User: Which surface of the antirestriction protein ArdR does this nanobody cover? Here are the sequences, numbered sequentially along each chain.
Target, ArdR: MTNAERASKWRSDNGYAGRGGVIVIFGGEVNGWVNELREPNHWRPGCIAVDESGREWQTRGGNAADGAVYWEPVKMAA
Starting nanobody: QVQLQESGGGSVQAGGSLKLSCAASGRTISFFAIGWFRQAPGQDREFVATIYPIGVTKYADSVKGRFTISRDNAKNTGYLQMNSLKPEDTAVYYCAAVEDGSYSDLDEYDYWGQGTQVTVSS

Folding the sequences together gives this model.
């Protein structure tokens, strides 16, 4: 199951379809939703954010205790 | 709807410890930020600590090294371990939760508990 498929299924199961924002995945599990991509230091490095169009970002920098430093684009849909 | 209920408050001598709990009901809050705030008489409510869904934590400078926020998502509960308590920690402590909270912005939290009193005597 791709990250986009996992995020879409989670949105459907939890009533978040059409709400925009991003789904945050870590270790192959959904860990949250945020209304827009922001504040990387709320998340540890290695989280994947997925929007409804299938674009993906990854948290980079920092550490698990303090959170990450930035969101790096890693998969941009057309 | 989410309901939050604090417990674990009380009176303690300076240097002592207390552990507060924040039990949520109505919905799972495993995807929410959980925050602790406090308000002493005659003061504005102030930020104490926040924990995000995957365990990233933030603290007010006044409590760093003494307080530890944690959560147990299986129990739908947040915790605040308070060590090395000082008289100035005396306040009503509030639990709060939101789907996406800021570090310290009171206006970002949607759900609040009723508060639990912590009193630290010298």
């Amino acid at each position: 199951m791709t990250n986009a498929e996992r995020a879409s299924k989670w949105r459907s199961d939890n009533g978040y379809a059409g709400r925009g924002g991003v789904i945050v995945i870590f270790g192959g599990e959904v860990n949250g939703w945020v209304n827009e991509l922001r504040e990387p230091n709320h998340w540890r490095p290695g989280c994947i954010a997925v929007d409804e169009s299938g674009r993906e970002w990854q948290t980079r920098g920092g550490n698990a205790a303090d959170g990450a430093v930035y969101w790096e684009p890693v998969k941009m849909a057309a | 709807q989410v309901q939050l209920q604090e417990s674990g408050g009380g009176s303690v001598q300076a240097g002592g410890s207390l552990k507060l709990s924040c039990a949520a009901s109505g919905r799972t809050i495993s995807f929410f930020a959980i925050g602790w705030f406090r308000q002493a008489p005659g003061q504005d409510r102030e930020f104490v600590a926040t924990i995000y869904p995957i365990g990233v934590t933030k603290y007010a400078d006044s409590v760093k090294g003494r307080f530890t926020i944690s959560r147990d998502n299986a129990k739908n509960t947040g915790y605040l371990q308070m060590n090395s308590l000082k008289p100035e920690d005396t306040a009503v402590y509030y639990c709060a939760a939101v789907e996406d909270g800021s570090y310290s912005d009171l206006d970002e939290y949607d759900y609040w508990g009723q508060g639990t009193q912590v009193t630290v005597s010298s």

Expert: It covers a patch rich in aromatic and polar side chains. Target residues Trp10, Trp43 and His42 offer broad faces, Val34 adds a greasy spot, Asn31 and Asn41 offer polar groups, and Arg38 and Arg44 bring positive charge. The nanobody meets this patch with Phe31 in CDR1, residues 52 to 58 in CDR2, and Glu99 and Asp100 in CDR3. Structures and effects alike are computed from the modelled interface, not measured by experiment.

User: Take p.Asp100Trp with p.Tyr103Phe, both in CDR3. What do the old residues do?

Expert: Asp100 packs against the target's Val34 and forms a salt bridge with its Arg38, while Tyr103 only grazes His42. The double mutant is predicted to bind worse than the parent sequence, which stays unchanged. The model gives no reliable placement for the new side chains. A likely factor is the lost negative charge opposite Arg38, though the two mutations can't be separated.

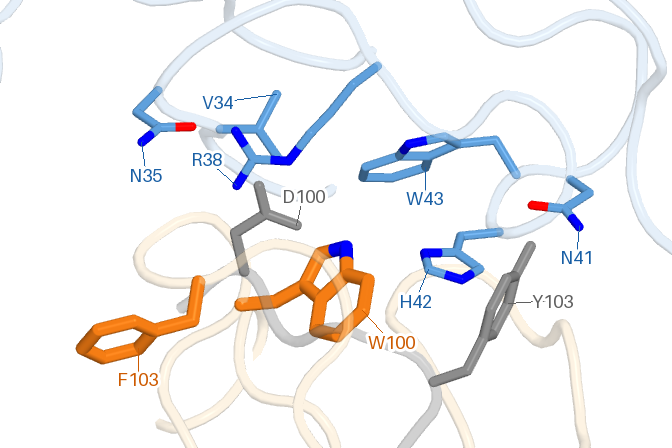
Close-up of p.Asp100Trp and p.Tyr103Phe near target residues Val34, Arg38 and His42, with the old side chains gray, the new ones orange and the target's residues blue. These views use one predicted model apiece and draw its polar contacts as dashes; the text follows the consensus of the predictions, so the two can differ.

User: Next, from the same parent sequence: p.Pro53Tyr, p.Val56His and p.Glu108Gln. Does more aromatic surface in CDR2 help?

Expert: In the parent sequence, Pro53 packs on the target's Trp43, and Val56 nestles among His42, Trp43, Arg44 and Gly67. Glu108, in CDR3, lies at the edge near Arg38. This triple mutant is predicted to be damaging, so the parent sequence is kept. Its pose is too uncertain to show new contacts. Bulkier, more polar side chains may suit this close-packed spot poorly, but that is only an inference.

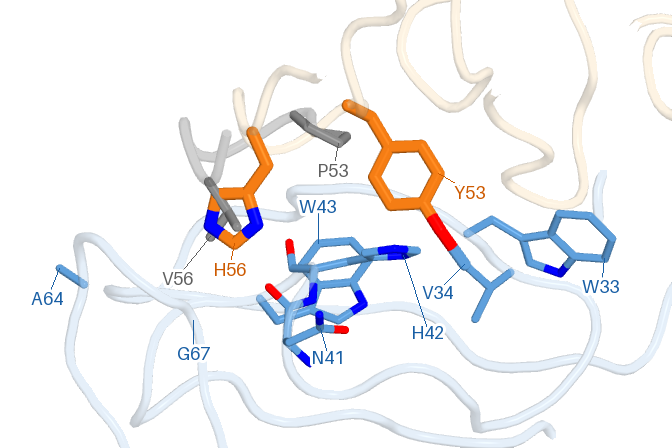
Close-up of p.Val56His and p.Pro53Tyr near target residues His42, Trp43 and Gly67.

User: And p.Arg27Lys, p.Ile54Tyr and p.Glu108Leu together?

Expert: Ile54, in CDR2, is the main contact here: it packs on the target's Asn31, Trp43 and Arg44, and its backbone hydrogen-bonds to Arg44. Arg27, in CDR1, and Glu108 make only marginal contact, with Tyr16 and Arg38 respectively. The prediction is again for worse binding, and the parent sequence stands. No dependable pose shows where the new residues go. Tyrosine's size at position 54 is a plausible problem, but not an isolated one.

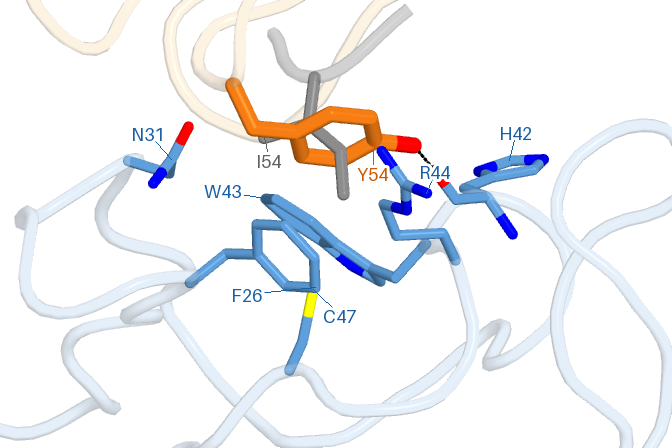
Close-up of p.Ile54Tyr near target residues Asn31, Trp43 and Arg44.

User: Now a single mutation, p.Glu99Met. Can a greasy side chain replace a charged one here?

Expert: Glu99, in CDR3, hydrogen-bonds to the target's Tyr16 and packs on it. The swap is predicted to be tolerated, with binding about the same, so the parent sequence keeps Glu99. Met99 gives up the hydrogen bond but packs on both Trp10 and Tyr16. Probably the added hydrophobic contact roughly offsets the lost polar one.

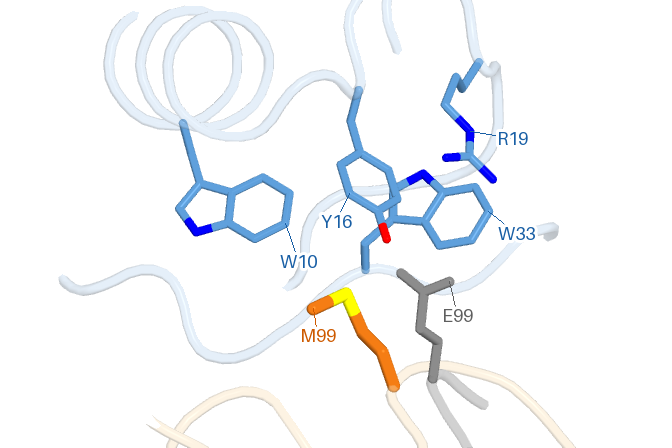
Close-up of p.Glu99Met near target residues Trp10 and Tyr16.

User: What about p.Tyr52Leu, p.Thr57Phe and p.Asp100Gln?

Expert: Tyr52, in CDR2, packs on the target's His42 and hydrogen-bonds to it. Thr57 is only just in reach of Ala65, and Asp100 has its Val34 contact and Arg38 salt bridge. Together these mutations are predicted to be damaging, and the parent sequence remains. The new contacts can't be read with confidence. Leucine cannot make tyrosine's side-chain hydrogen bond, and glutamine has no charge to offer Arg38, so either loss could contribute.

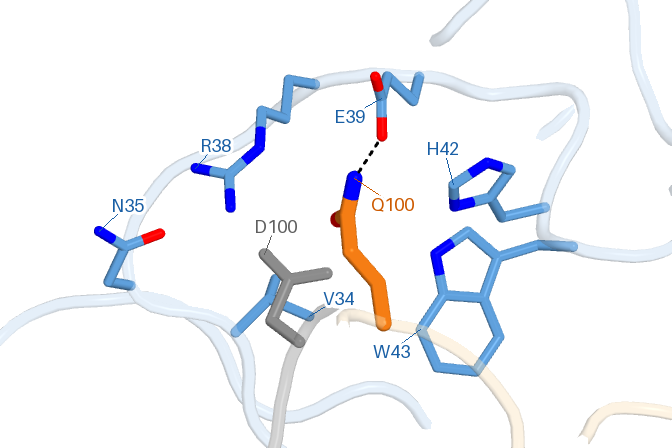
Close-up of p.Asp100Gln near target residues Val34, Arg38 and His42.

User: Try p.Tyr52His with p.Lys58Thr. Histidine is still aromatic and polar.

Expert: True, but Tyr52 already holds His42 by packing and a hydrogen bond, and Lys58, also in CDR2, packs on the target's Asn41 and hydrogen-bonds to the backbone of Asp66. This mutant is predicted to bind worse than the parent sequence, which is retained. Its own pose is unreliable. Threonine is much shorter than lysine and may not reach as far, but the contacts cannot settle which change matters.

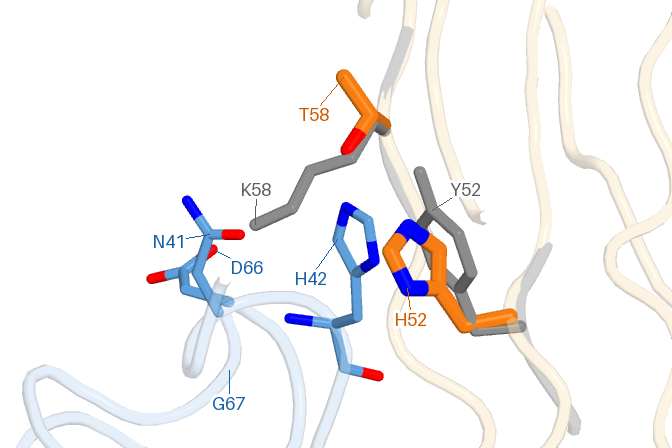
Close-up of p.Lys58Thr and p.Tyr52His, the variant laid onto the earlier design's pose, near target residues Asn41, His42 and Asp66.

User: Then p.Ile54Leu with p.Tyr103Phe, the first a very small change?

Expert: Ile54 packs on Asn31, Trp43 and Arg44, with its backbone bonded to Arg44; Tyr103 just brushes His42. This pair is predicted to be strongly advantageous, and both mutations enter the parent sequence. Leu54 keeps the three side-chain contacts and adds the target's Phe26, while Phe103 packs on Val34 and His42. Better hydrophobic contact is the likely reason, though the pair shares the credit. Phe103 also appeared in the damaging pair with Trp100, so its effect alone is unknown.

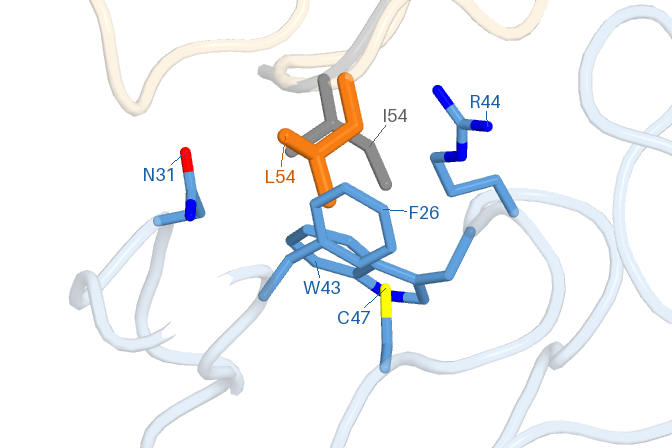
Close-up of p.Ile54Leu near target residues Phe26, Asn31, Trp43 and Arg44.

User: With Leu54 and Phe103 now in the parent sequence, consider p.Leu54Ser, p.Ser102Tyr and p.Phe103Val.

Expert: Leu54 packs on Phe26, Asn31, Trp43 and Arg44, Phe103 covers Val34 and His42, and Ser102 sits at the margin near Arg38. The triple mutant is predicted to bind worse, leaving the parent sequence as it is. Ser54 gains a hydrogen bond to the backbone of His42 but, of Leu54's packing partners, keeps only Trp43. Tyr102 reaches Asn35 and Arg38, yet Val103 makes little contact. The new polar contacts probably don't repay the lost hydrophobic packing.

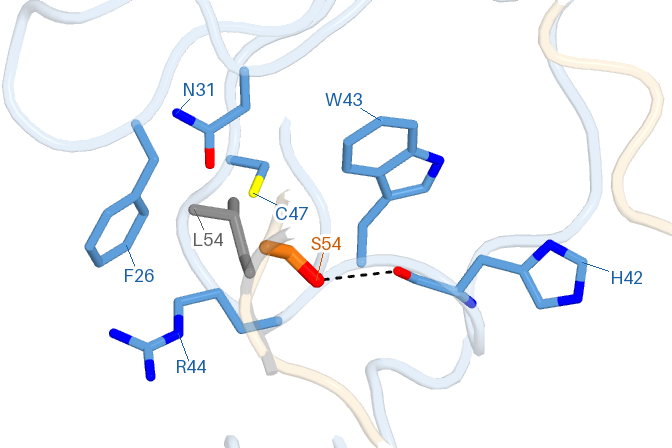
Close-up of p.Leu54Ser near target residues Phe26, His42, Trp43 and Arg44.

User: Does p.Glu99Met behave any differently in this new parent sequence?

Expert: Glu99 now hydrogen-bonds to Tyr16 without packing on it. Here the mutation is predicted to be advantageous, and Met99 joins the parent sequence. It packs on the target's Trp10, Tyr16 and Trp33. A flexible hydrophobic side chain plausibly suits this aromatic cluster. Because it is the only change, the predicted gain belongs to it, but the earlier neutral result shows that it depends on the surrounding design.

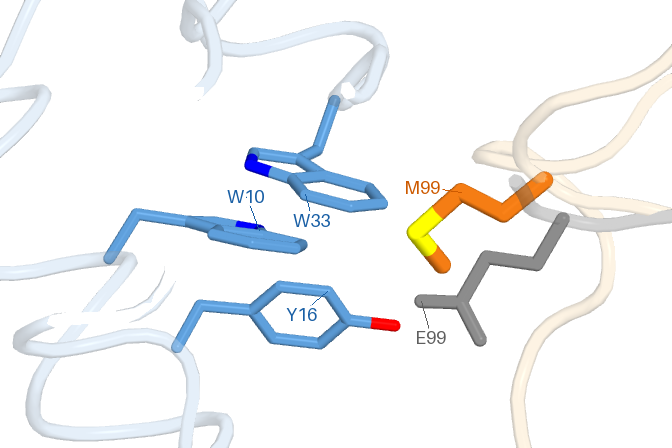
Close-up of p.Glu99Met near target residues Trp10, Tyr16 and Trp33.

User: How about p.Arg27His, p.Tyr52Met and p.Asp100Asn?

Expert: Arg27 has no steady contact, and Tyr52 still packs on and hydrogen-bonds to His42. Asp100 now packs on Val34 and Asn35, hydrogen-bonds to Asn35, and keeps its salt bridge with Arg38. The prediction is for worse binding, so nothing carries forward. Met52 retains the packing but not the hydrogen bond. Asn100 touches much the same residues and hydrogen-bonds to Arg38, but has no charge for a salt bridge. Those two losses are the likely causes.

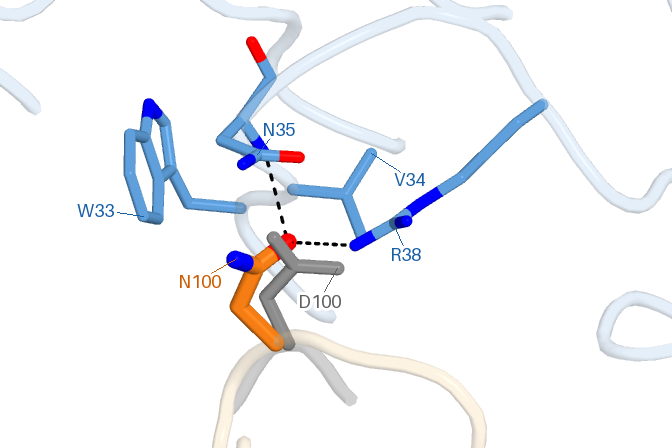
Close-up of p.Asp100Asn near target residues Trp33, Val34, Asn35 and Arg38.

User: And p.Val56Asp with p.Lys58Val, swapping the character of two CDR2 positions?

Expert: Val56 packs on His42, Trp43, Asp66 and Gly67, while Lys58 packs on Asn41 and hydrogen-bonds to the backbone of Asn41 and Asp66. The swap is predicted to be severely damaging, and the parent sequence is kept. No trustworthy pose emerges. One likely reason is charge: Asp56 would put a negative group close to the target's own Asp66, while Val58 cannot replace lysine's hydrogen bonds.

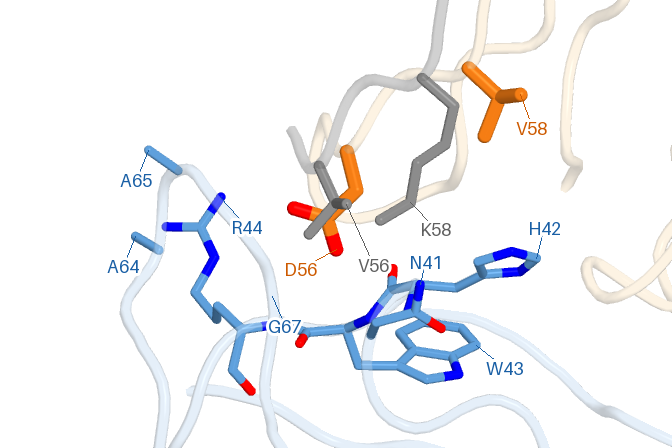
Close-up of p.Val56Asp and p.Lys58Val near target residues Asn41, His42, Trp43 and Gly67.

User: Now p.Phe31Met, p.Tyr52His and p.Lys58Arg?

Expert: Phe31 packs on Trp10, Val30, Asn31 and Gly32; Tyr52 and Lys58 keep the contacts already described. This combination is predicted to bind worse than the parent sequence, which stands. Met31 touches the same four residues as Phe31, and Arg58 keeps lysine's hydrogen bonds but not its packing. His52 still packs on His42 without the hydrogen bond, and Met99 loses Trp10 and Tyr16. The missing bond at position 52 is a reasonable suspect, not a proven one.

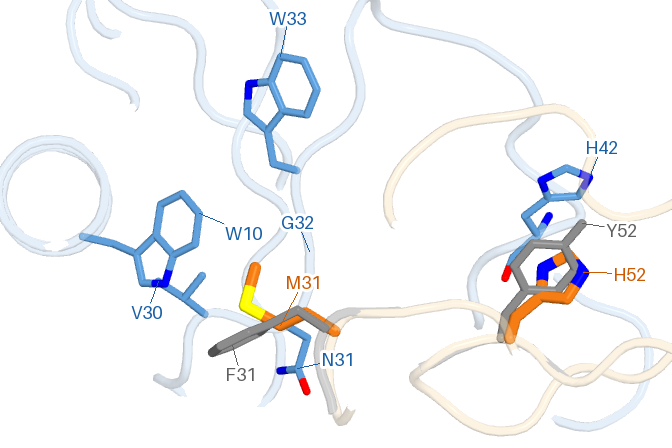
Close-up of p.Phe31Met and p.Tyr52His near target residues Trp10, Val30, Asn31, Gly32 and His42.

User: What if p.Phe31Met comes instead with p.Gly101Asn and p.Phe103Tyr, which restores the original tyrosine?

Expert: Phe31 has its four contacts, while Gly101 and Phe103 touch the target only lightly. The triple mutant is predicted to be advantageous, and all three mutations are carried forward. Met31 again preserves Phe31's contacts. Asn101 hydrogen-bonds to His42 through both side chain and backbone, and Tyr103 packs on Arg38 and hydrogen-bonds to it. The added polar contacts in CDR3 probably help, but no single mutation can claim the gain.

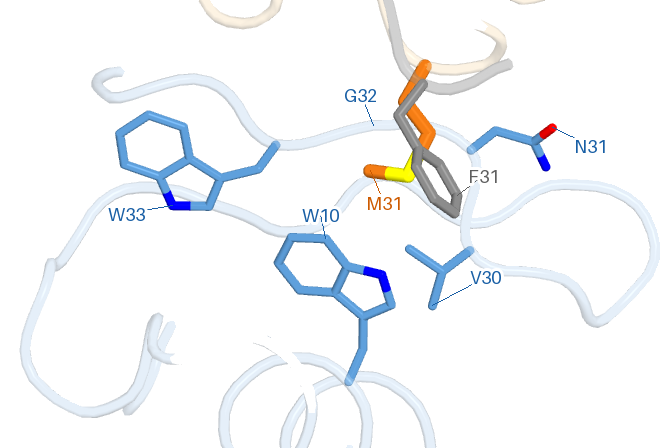
Close-up of p.Phe31Met near target residues Trp10, Val30, Asn31 and Gly32.

User: Against that parent sequence, consider p.Tyr52Gln, p.Pro53Arg and p.Asp100Tyr.

Expert: Tyr52 holds His42, Pro53 packs on Trp43, and Asp100 packs on Trp33, Val34 and Asn35 while hydrogen-bonding to Asn35. Binding is predicted to be far worse, so the parent sequence is unchanged. Arg53 finds hydrogen bonds around Val30 and Asn31, and Tyr100 packs on Tyr16, Gly32 and Trp33. But Gln52 hardly meets His42, the Asn35 bonds of Asp100 vanish, and Met31 loses most of its packing. New contacts seem to come at the cost of established ones.

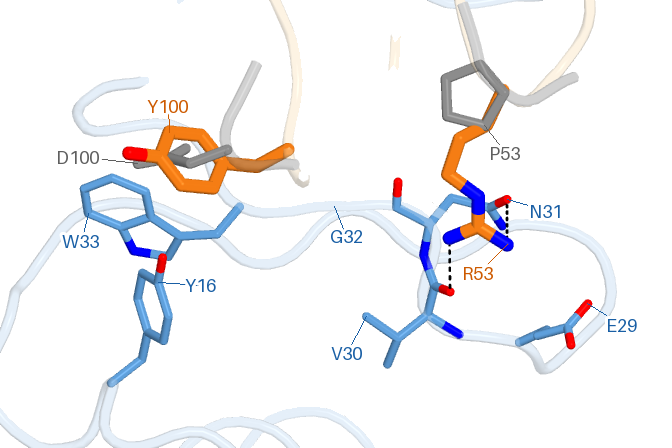
Close-up of p.Asp100Tyr and p.Pro53Arg, the old binder laid onto the new pose, near target residues Tyr16, Val30, Asn31 and Trp33.

User: And p.Tyr52Asp with p.Leu54Tyr?

Expert: Tyr52 packs on and hydrogen-bonds to His42, and Leu54 fills the space between Phe26, Asn31, Trp43 and Arg44. The pair is predicted to be highly damaging, and neither mutation is kept. The model cannot place it confidently. Aspartate lacks tyrosine's aromatic ring, and Tyr54 may be too large for leucine's place.

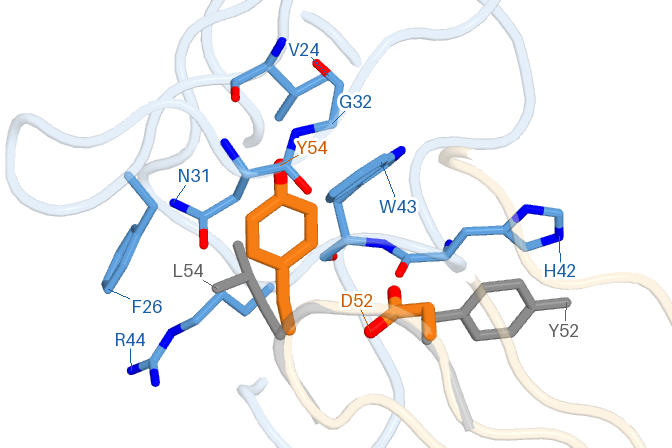
Close-up of p.Leu54Tyr and p.Tyr52Asp, the variant laid onto the earlier design's pose, near target residues Phe26, Asn31, His42 and Trp43.

User: Finally, p.Met31Asn, p.Met99Glu and p.Asn101Ala?

Expert: Met31 packs on Trp10, Val30, Asn31 and Gly32, Met99 on Trp33, and Asn101 hydrogen-bonds to His42. Together the changes are predicted to be far worse, leaving the parent sequence in place. Asn31 makes only faint contact, and Glu99 recovers its bond to Tyr16 but loses Trp33. Ala101 keeps the backbone bond to His42 and packs on Trp43, without the side-chain bond. Loss of hydrophobic packing is the likely main theme.

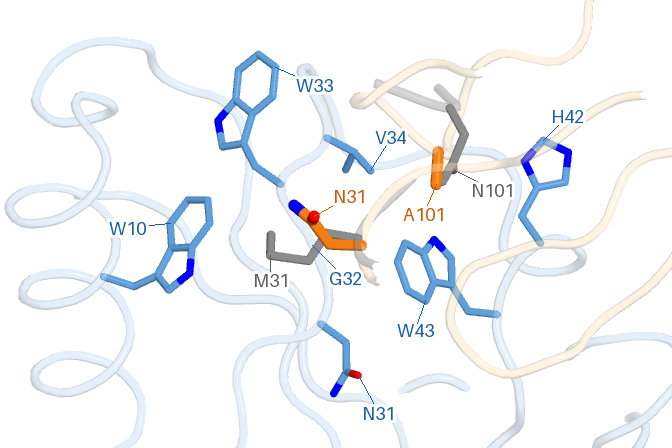
Close-up of p.Met31Asn and p.Asn101Ala near target residues Trp10, Asn31, Gly32, His42 and Trp43.

User: So which design is the overall best, and what does this surface want?

Expert: The best is the last parent sequence, which differs from the start by p.Phe31Met, p.Ile54Leu, p.Glu99Met and p.Gly101Asn, and is predicted to bind far better.
Final nanobody: QVQLQESGGGSVQAGGSLKLSCAASGRTISMFAIGWFRQAPGQDREFVATIYPLGVTKYADSVKGRFTISRDNAKNTGYLQMNSLKPEDTAVYYCAAVMDNSYSDLDEYDYWGQGTQVTVSS

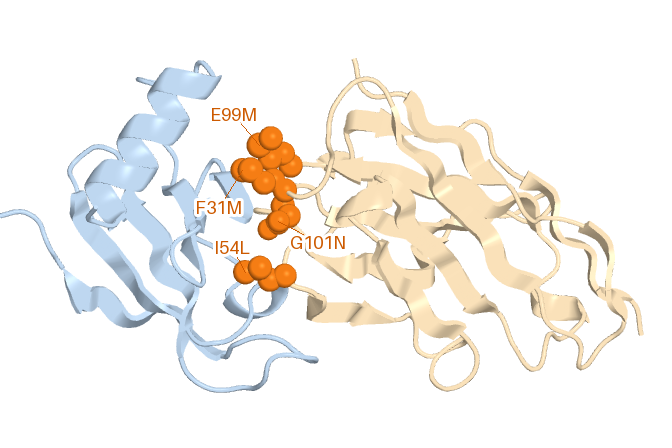
The whole final complex, with the target pale blue, the binder pale orange and the side chains that differ from the start shown as orange spheres.

The predictions favor a hydrophobic core ringed by specific polar contacts. At position 54, a medium-sized aliphatic side chain, leucine above all, suits Phe26, Asn31, Trp43 and Arg44; serine and tyrosine appear only in worse mutants. Position 31 accepts phenylalanine or methionine, and position 99 favors methionine beside the target's tryptophans. Keep Pro53 and Val56 against Trp43 and its neighbors.

Around that core, keep Tyr52 for His42, Lys58 for Asn41 and Asp66, and Asp100 for Asn35 and Arg38: every replacement tried at these three positions sits in a worse mutant. Asn101 adds a polar hold on His42, and position 103 seems to prefer an aromatic residue, with tyrosine able to engage Arg38. Avoid trading buried hydrophobic contact for polarity, or adding bulk at position 54. Most of these lessons come from mutations made together; only p.Glu99Met is tested alone, and its predicted benefit depends on the design around it.